The binder covers a surface of the target built mostly from neighbouring β-strands and the loops beside them. Greasy side chains lie at its centre, acidic ones to one side, and an arginine and an aspartate at its edge. The target is the ribosomal processing cysteine protease Prp from *Mageeibacillus indolicus*; the binder is a nanobody. Every structure and every outcome below is computed, inferred from the interface score of a structure prediction model, and none is measured.

Target sequence: MITVTFHSLAAESQLNGFSLVGHAGYAKPGQPDIVCAALTALSTGTIGTLQDILQVPIAYEVEDGNIACMVRTDGLDAGKLHDVDLILRSLQLAVQQIELSYGDEYVKIN

Starting nanobody sequence: QVQLVESGGGLVQAGGSLRLSCAASGSDLSIGGVGWYRQAPGKQRELVAAIFQFNTKLYADSVKGRFTLSRDNAKNTVYLQMNSLKPEDTAVYYCNVLGISEYWGQGTQVTVSS

Predicted complex (target, then binder):
């Protein structure tokens, strides 16, 4: 199972990061896991959008069974903070759709 | 929810040092990540530093170069070493798992006098 967590400073505040922990376990051992592949593409694409398109400062890890990213939001203007939140909520929606499609035994949003 | 306990706060003079501890009970802190946050009176809580599962670290610009994160997995504890403290670092410091949480500990007070 992959556990997906979105980060913020407080409930209902703007998002500033995410983490994906674990493996989906959808495929048989030694075979490509389409759920893992989908989440990897979405999450690394989001990291690329934040870093290369929006050009905000981030820290991230991409390791086997661990993808995590946080935006350094201190010093960002309101427009950049809005865009960070929108990008992360877009990822959140995509992950929710994967959870609905494959079931929460493979992907679960905390 | 992971039970986290902050400790190590106190009163120090400007330029001094403190080490804060974030200890988990009943759960492994190596899962996901841990953030240090602070809140001064009348201000919003802010992220100070974060340490990810594989030791990638993020620091707010205001503390970069002065604060250092470390993790002791054997003790299930994350440390925030705070050097060259300034009066503007005065706040209640909290640790929490990275994520959206309604649950915060009591925190540990850091007071930096000049």
């Amino acid at each position: 199972m992959i556990t997906v967590t979105f980060h913020s400073l407080a409930a209902e505040s703007q998002l500033n990061g995410f983490s994906l922990v674990g493996h989906a376990g959808y495929a048989k051992p030694g075979q490509p896991d389409i759920v893992c592949a989908a989440l990897t593409a979405l999450s690394t694409g989001t990291i690329g959008t934040l870093q290369d398109i929006l050009q905000v400062p981030i820290a991230y890890e991409v390791e086997d069974g661990n993808i995590a990213c946080m935006v350094r939001t201190d010093g960002l203007d309101a427009g950049k903070l809005h865009d960070v939140d929108l990008i992360l909520r877009s990822l959140q929606l995509a992950v929710q759709q994967i959870e609905l499609s494959y079931g929460d035994e493979y992907v679960k949003i905390n | 929810q992971v039970q986290l306990v902050e400790s190590g706060g106190g009163l120090v003079q400007a330029g001094g040092s403190l080490r804060l501890s974030c200890a988990a009970s009943g759960s492994d802190l190596s899962i996901g990540g841990v953030g240090w946050y602070r809140q001064a009176p009348g201000k919003q809580r802010e992220l100070v530093a974060a340490i990810f599962q594989f030791n990638t670290k993020l620091y707010a610009d205001s503390v970069k170069g002065r604060f250092t994160l470390s993790r002791d997995n054997a003790k299930n504890t994350v440390y925030l070493q705070m050097n060259s403290l300034k009066p503007e670092d005065t706040a209640v410091y909290y640790c929490n798992v990275l994520g959206i949480s309604e649950y915060w500990g009591q925190g540990t007070q850091v007071t930096v006098s000049s």

Residues are numbered sequentially along each chain. In the starting model, the nanobody's second binding loop (CDR2) does most of the work. Its Phe52 lies against target residues Ala59, Tyr60, Glu61, Ala68, Cys69 and Met70, while residues 53 to 56 follow the target's Glu61 with backbone hydrogen bonds. The third loop (CDR3) reaches the target's Phe6, His7 and Met70. Each trial alters the incumbent, meaning the best design so far.

**Trial 1: Leu58 to Glu**

The mutation is Leu58 to Glu, in CDR2. The leucine rests against the target's Ala59, Met70 and Arg72. Model output for Leu58 to Glu: strongly impaired binding to the target, so the starting design remains the incumbent. The model no longer places the loop with confidence. A likely reason is that glutamate brings a negative charge to a spot lined by nonpolar Ala59 and Met70, and nearby Arg72 does not appear to compensate.

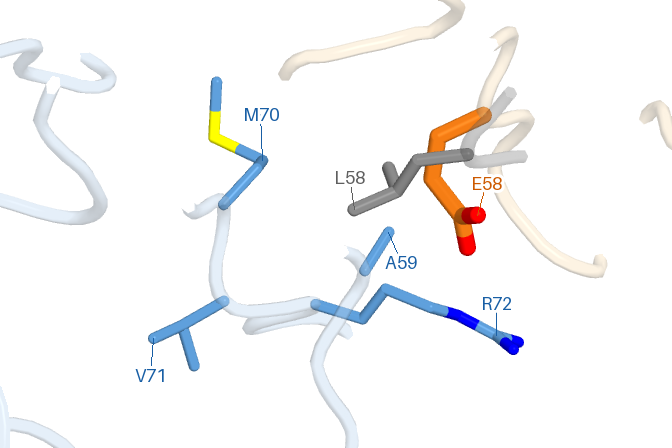
Leu58 to Glu, with the old side chain in gray, the new one in orange and the target's Ala59, Met70, Val71 and Arg72 in blue. In every panel, a dashed line is a polar contact in that particular model; only those that persist from model to model count as bonds in the text.

**Trial 2: Phe52 to Leu, Phe54 to Asn, Lys57 to Phe, Gly99 to Glu**

Three mutations fall in CDR2 and one, Gly99 to Glu, in CDR3. Phe52 covers the target's central greasy patch; Phe54 lies over Glu61, Glu63 and Asn66; Lys57 and Gly99 make only marginal contact. In terms of binding, the quadruple mutant is predicted to be a large step backward from the running best, and the incumbent stands. No reliable pose emerges. The loss of two aromatic rings may contribute, but the trial cannot divide the blame among four changes.

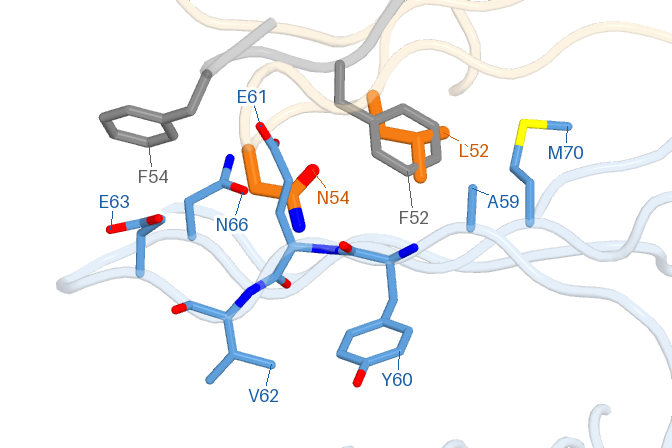
Phe52 to Leu and Phe54 to Asn laid onto the incumbent's pose, near the target's Ala59, Tyr60, Glu61, Val62, Glu63, Asn66 and Met70.

**Trial 3: Leu98 to Phe**

Leu98, in CDR3, sits against the target's His7 and Met70, and here it mutates to Phe. Leu98 to Phe: a better binder, by the model's prediction, and the new incumbent. Phe98 keeps both neighbours, while the pose shifts and the backbone of the binder's Gly99 gains a hydrogen bond to the target's Thr5. The larger, aromatic side chain probably offers more nonpolar surface to Met70 and His7.

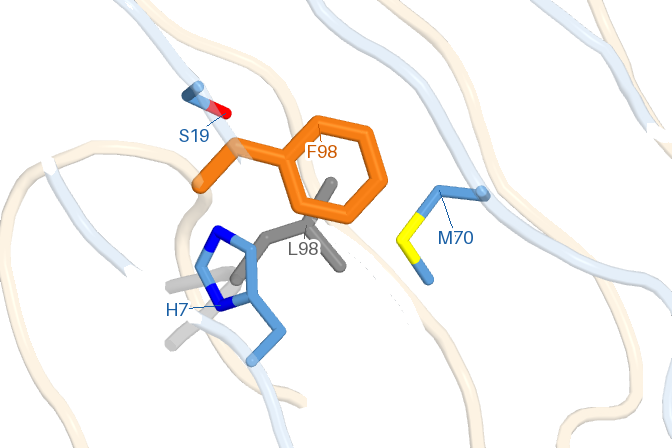
Leu98 to Phe, beside the target's His7, Ser19 and Met70.

**Trial 4: Leu58 to Ile**

Position 58 returns with a subtler mutation, Leu58 to Ile. The leucine still lies against the target's Ala59, Met70 and Arg72. Against the target, the Leu58 to Ile form is predicted to perform worse than the running best, which is kept. Isoleucine touches the same three residues, but elsewhere Phe52 loses its contact with Tyr60 and Gln53 its backbone hydrogen bond to Glu61. As the two side chains match in size and polarity, the difference in shape is the likeliest cause.

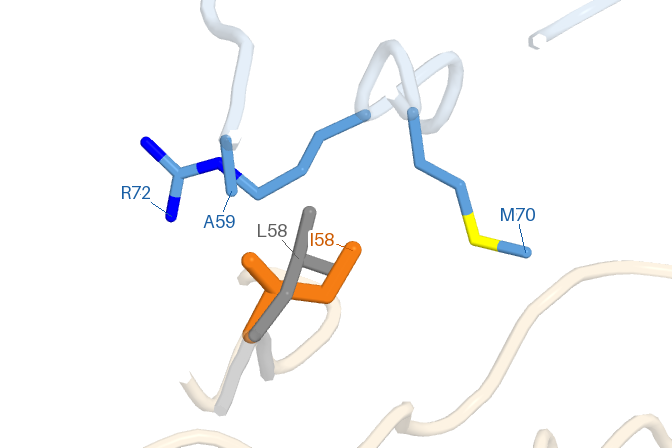
Leu58 to Ile, with the target's Ala59, Met70 and Arg72.

**Trial 5: Phe98 to Val, Gly99 to Leu, Ile100 to Phe, Ser101 to Leu**

Four consecutive CDR3 residues mutate together. In the incumbent, Phe98 covers the target's His7 and Met70, Gly99 gives a backbone hydrogen bond to Thr5, Ile100 grazes Thr5 and Asn110, and Ser101 has no lasting contact. Model output for this set: severely impaired binding to the target; the incumbent is unchanged. The model finds no dependable arrangement for the new loop. Crowding by the bulkier residues at 99 to 101 is possible, but the shrinkage at 98 is an equally open explanation.

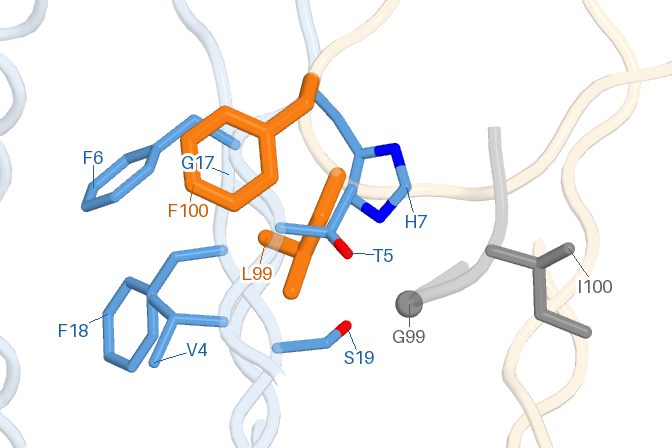
Gly99 to Leu and Ile100 to Phe laid onto the incumbent's pose, near the target's Val4, Thr5, Phe6, His7, Gly17, Phe18 and Ser19.

**Trial 6: Phe54 to Ile, Leu58 to Val, Phe98 to Leu, Gly99 to Arg**

This set spans both loops. Phe54 lies over the target's Glu61, Glu63 and Asn66, Leu58 over Ala59, Met70 and Arg72, and Phe98 over His7 and Met70; Gly99 bonds to Thr5 through its backbone. In terms of binding, the combination is predicted to be far behind the running best, so the incumbent carries on. Its interface cannot be modelled with confidence. Phe98 to Leu undoes an earlier predicted gain, but how much the other three add is unknown.

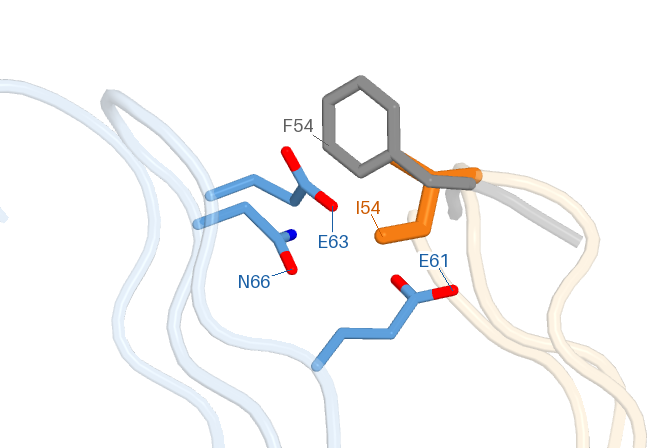
Phe54 to Ile laid onto the incumbent's pose, near the target's Glu61, Glu63 and Asn66.

**Trial 7: Asn55 to Trp, Tyr59 to Phe, Phe98 to Arg, Ser101 to Lys**

Asn55 and Tyr59 supply backbone hydrogen bonds to the target's Glu61 and Arg72 respectively. Phe98 covers His7 and Met70, and Ser101 has no steady partner. The fourfold mutant: a much worse binder, according to the model, and the incumbent holds. No trustworthy pose results. Arginine at 98 would set a positive charge against nonpolar Met70, a plausible contributor, though the other mutations may matter too.

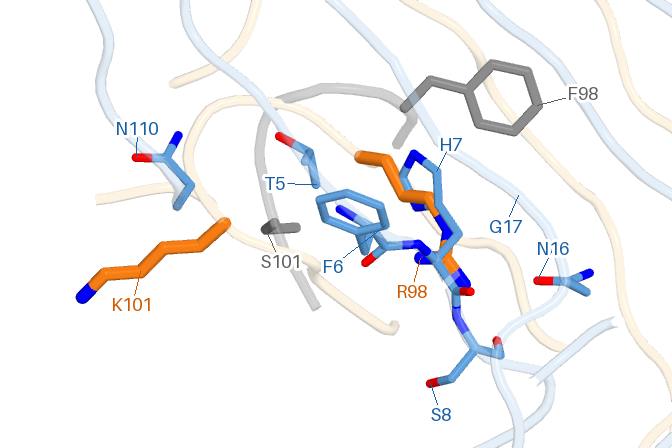
Phe98 to Arg and Ser101 to Lys laid onto the incumbent's pose, near the target's Thr5, Phe6, His7, Ser8, Asn16, Gly17 and Asn110.

**Trial 8: Phe54 to Arg**

Phe54 mutates alone, to Arg. The phenylalanine contacts the target's Glu61, Glu63 and Asn66, and its backbone hydrogen-bonds to Glu61. Against the target, the Phe54 to Arg form is predicted to perform roughly on a par with the running best, and the incumbent keeps Phe54. The arginine retains the backbone bond and the contacts with both glutamates but leaves Asn66. Its positive charge beside two acidic residues may offset the lost ring.

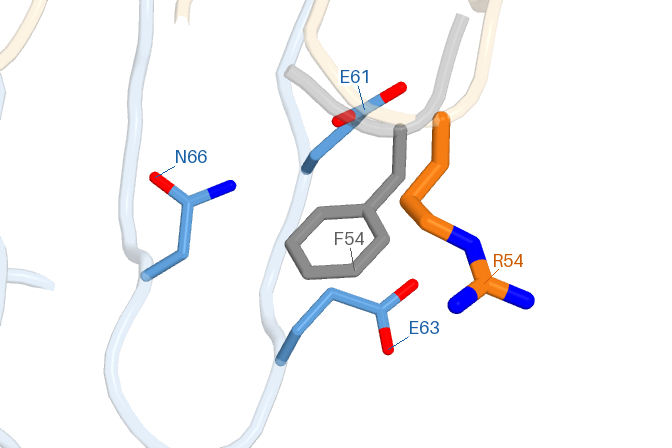
Phe54 to Arg, with the target's Glu61, Glu63 and Asn66.

**Trial 9: Phe52 to Lys, Gln53 to His, Phe54 to His, Gly99 to Glu**

Phe52 still fills the target's patch around Ala59 and Met70. Gln53 hydrogen-bonds to Glu61 through its backbone and to Asn66, Phe54 lies over the glutamates, and Gly99 bonds to Thr5 through its backbone. Model output for the four together: heavily impaired binding to the target, leaving the incumbent in place. The predicted interface loses its definition. Lysine is a poor substitute for an aromatic ring over a greasy patch, which may be part of the cause, but nothing here isolates it.

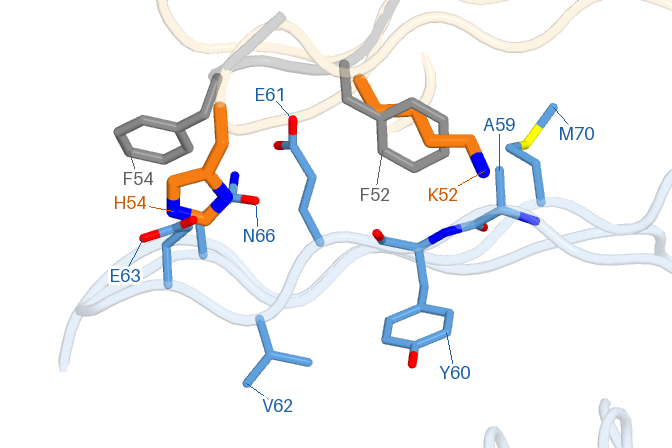
Phe52 to Lys and Phe54 to His laid onto the incumbent's pose, near the target's Ala59, Tyr60, Glu61, Val62, Glu63, Asn66 and Met70.

**Trial 10: Phe98 to Val**

Phe98 to Val now stands by itself. The phenylalanine rests on the target's His7 and Met70. In terms of binding, Phe98 to Val is predicted to be a large step backward from the running best, and the incumbent retains Phe98. The model cannot settle on a pose. Valine is nonpolar too, so lost size is the probable fault. This single change could account for much of the failure of the earlier set that contained it.

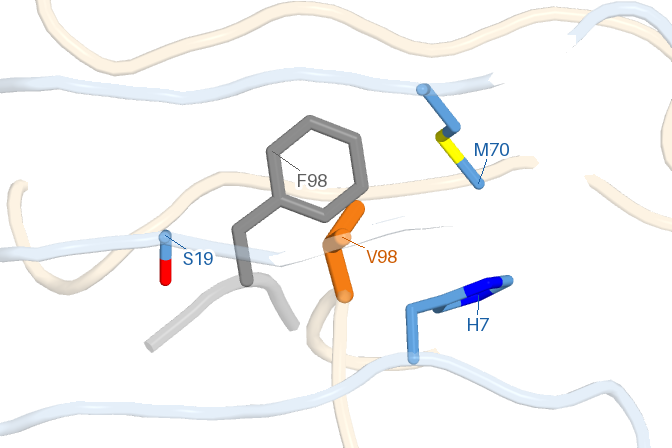
Phe98 to Val, beside the target's His7, Ser19 and Met70.

**Trial 11: Gln53 to Arg, Phe54 to Arg, Gly99 to Ala, Ile100 to Arg**

Gln53 bonds to the target's Glu61 and Asn66, Phe54 covers Glu61, Glu63 and Asn66, Gly99 reaches Thr5 through its backbone, and Ile100 only skims Thr5 and Asn110. The quadruple mutant: a better binder, in the model's estimate, and the new incumbent. Arg54 forms a salt bridge with Glu63, while Arg53 keeps only the backbone bond to Glu61. Ala99 bonds through its backbone to Asn110, and Arg100 makes little contact. Phe98 also reaches Ala68, and the side chain of Ser101 hydrogen-bonds to the backbone of Phe6. Added positive charge near the glutamates probably helps, but Phe54 to Arg alone brought no gain, so the credit belongs to the set.

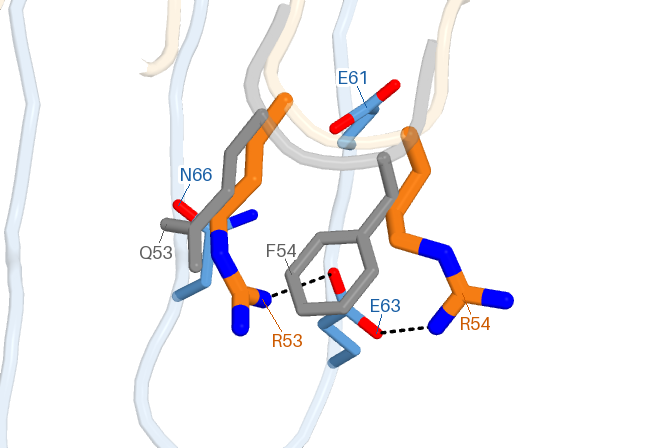
Gln53 to Arg and Phe54 to Arg, with the target's Glu61, Glu63 and Asn66.

**Trial 12: Leu58 to Ile**

Leu58 to Ile is tried again, now in the new incumbent, where the leucine has its familiar neighbours: the target's Ala59, Met70 and Arg72. Against the target, the Leu58 to Ile form is predicted to perform far worse than the running best, which remains. Isoleucine keeps Ala59 and Arg72 but loses Met70. New contacts from Arg53 to Asn66 and from the Ala99 backbone to Thr5 do not make up for it. Side-chain shape again seems the likeliest reason.

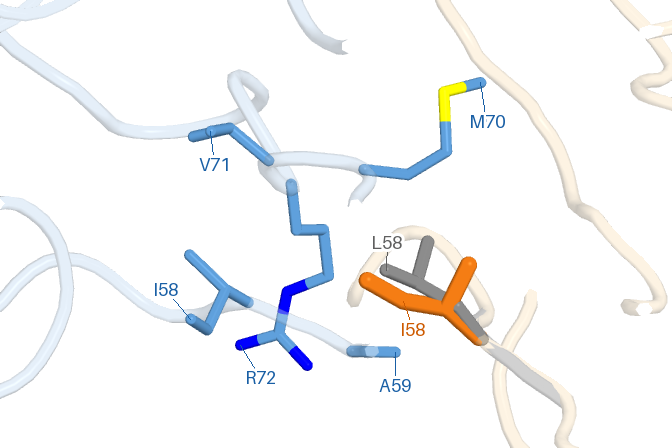
Leu58 to Ile in the newer incumbent, with the target's Ile58, Ala59, Met70, Val71 and Arg72.

**Trial 13: Ser101 to Arg**

Ser101, in CDR3, hydrogen-bonds to the target's His7 and to the backbone of Phe6, and it mutates to Arg. Model output for Ser101 to Arg: impaired binding to the target; the incumbent keeps its serine. Arg101 merely brushes Thr5 and Asn110, and Phe98 loses Ala68. Arg100 gains bonds to Thr3 and Thr5, evidently not enough. The long, charged side chain is probably too large to take over the serine's close contacts.

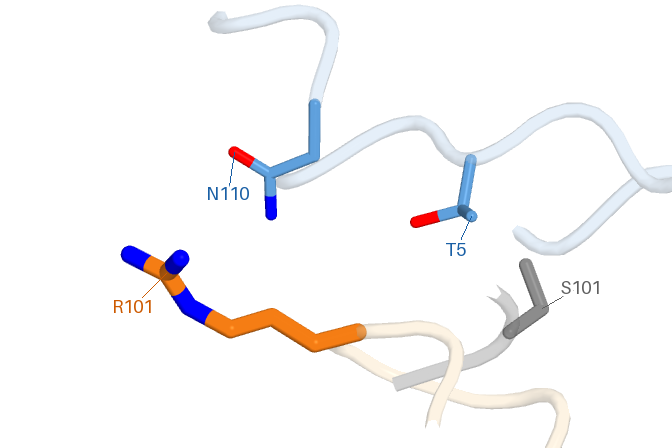
Ser101 to Arg, with the old binder laid onto the new pose and the target's Thr5 and Asn110 drawn.

**Trial 14: Gly32 to Val**

Gly32 lies in the first binding loop (CDR1), without steady contact to the target, and mutates to Val. In terms of binding, Gly32 to Val is predicted to be a step backward from the running best, so the incumbent is retained. Val32 makes no steady contact either. Elsewhere Phe98 loses Ala68, yet Arg53, Phe98 and Ala99 gain contacts with Asn66, His7 and Thr5. These changes do not explain the result.

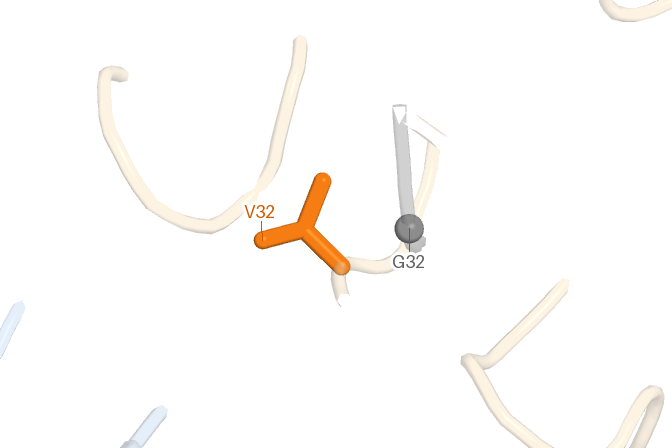
Gly32 to Val, a site with no target residue close enough to be drawn.

**Trial 15: Thr56 to Asn, Leu58 to Ile, Tyr59 to Asn, Ser101 to Ala**

Thr56 hydrogen-bonds to the target's Glu61 through both backbone and side chain. Leu58 covers Ala59, Met70 and Arg72, Tyr59 hardly meets Arg72, and Ser101 bonds to Phe6 and His7. The fourfold mutant: a far worse binder, the model predicts, and the incumbent stays. The pose is not resolved. Leu58 to Ile alone is already predicted to be very harmful in this background, so the effects of the other three remain hidden.

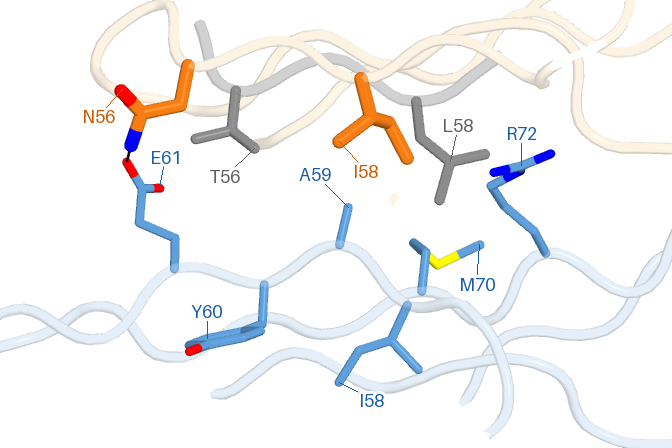
Thr56 to Asn and Leu58 to Ile, with the target's Ile58, Ala59, Tyr60, Glu61, Met70 and Arg72.

**Trial 16: Arg53 to Ser**

Arg53 gives the target's Glu61 a backbone hydrogen bond, and mutates to Ser. Against the target, the Arg53 to Ser form is predicted to perform far worse than the running best, so Arg53 stays. Ser53 hydrogen-bonds to both Glu61 and Asn66, and Ala99 gains Thr5, while Phe98 loses Ala68. The contacts do not account for so large a drop. Lost positive charge near the glutamates is one possibility, but neutral glutamine served here in earlier incumbents.

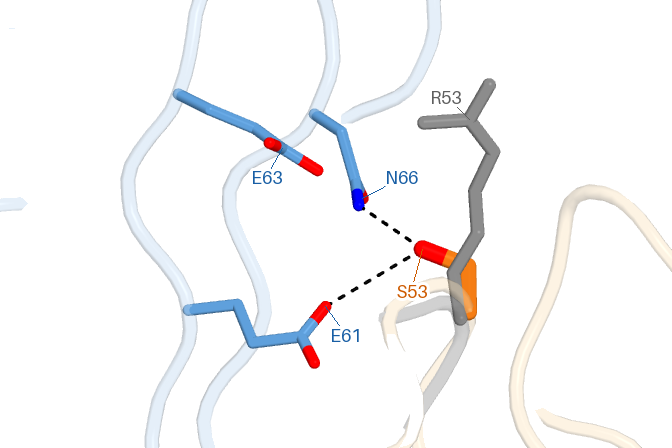
Arg53 to Ser, with the target's Glu61, Glu63 and Asn66.

**The final design and what the target wants**

The best design overall is the one from trial 11, carrying Arg53, Arg54, Phe98, Ala99 and Arg100. It is predicted to bind far better than the starting nanobody.

Final nanobody sequence: QVQLVESGGGLVQAGGSLRLSCAASGSDLSIGGVGWYRQAPGKQRELVAAIFRRNTKLYADSVKGRFTLSRDNAKNTVYLQMNSLKPEDTAVYYCNVFARSEYWGQGTQVTVSS

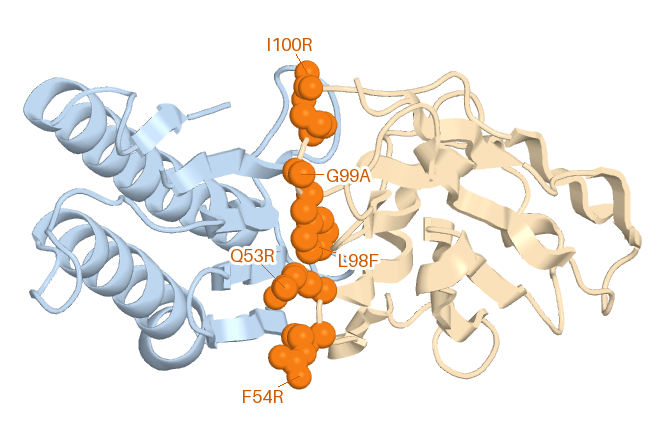
The whole final complex, with the target in pale blue, the binder in pale orange and the side chains that differ from the start as orange spheres.

The predictions favor a binder that fills the target's greasy centre, around Ala59, Ala68 and Met70, with well-fitted nonpolar side chains. Position 98 wants phenylalanine: leucine is weaker and valine much too small. Position 58 wants leucine; isoleucine fails twice and glutamate fails badly. Phe52 has the broadest contact and is best kept, though its replacements were tested only within groups.

Beside the target's Glu61 and Glu63, arginine suits position 54, where phenylalanine alone does about as well. Arginine is also favored over serine at 53, for reasons the contacts leave unclear. At the edge, the binder's Asp61 pairs with the target's Arg72; it was never varied, and keeping it is the cautious choice.

In CDR3, position 101 favors a small polar serine over arginine. Position 99 is glycine or alanine in every incumbent, and larger residues there appear only in failed groups. Gly32 is better left alone, even without touching the target. What to avoid, then, is charge against the greasy centre, undersized side chains at 98, and changes of shape at 58.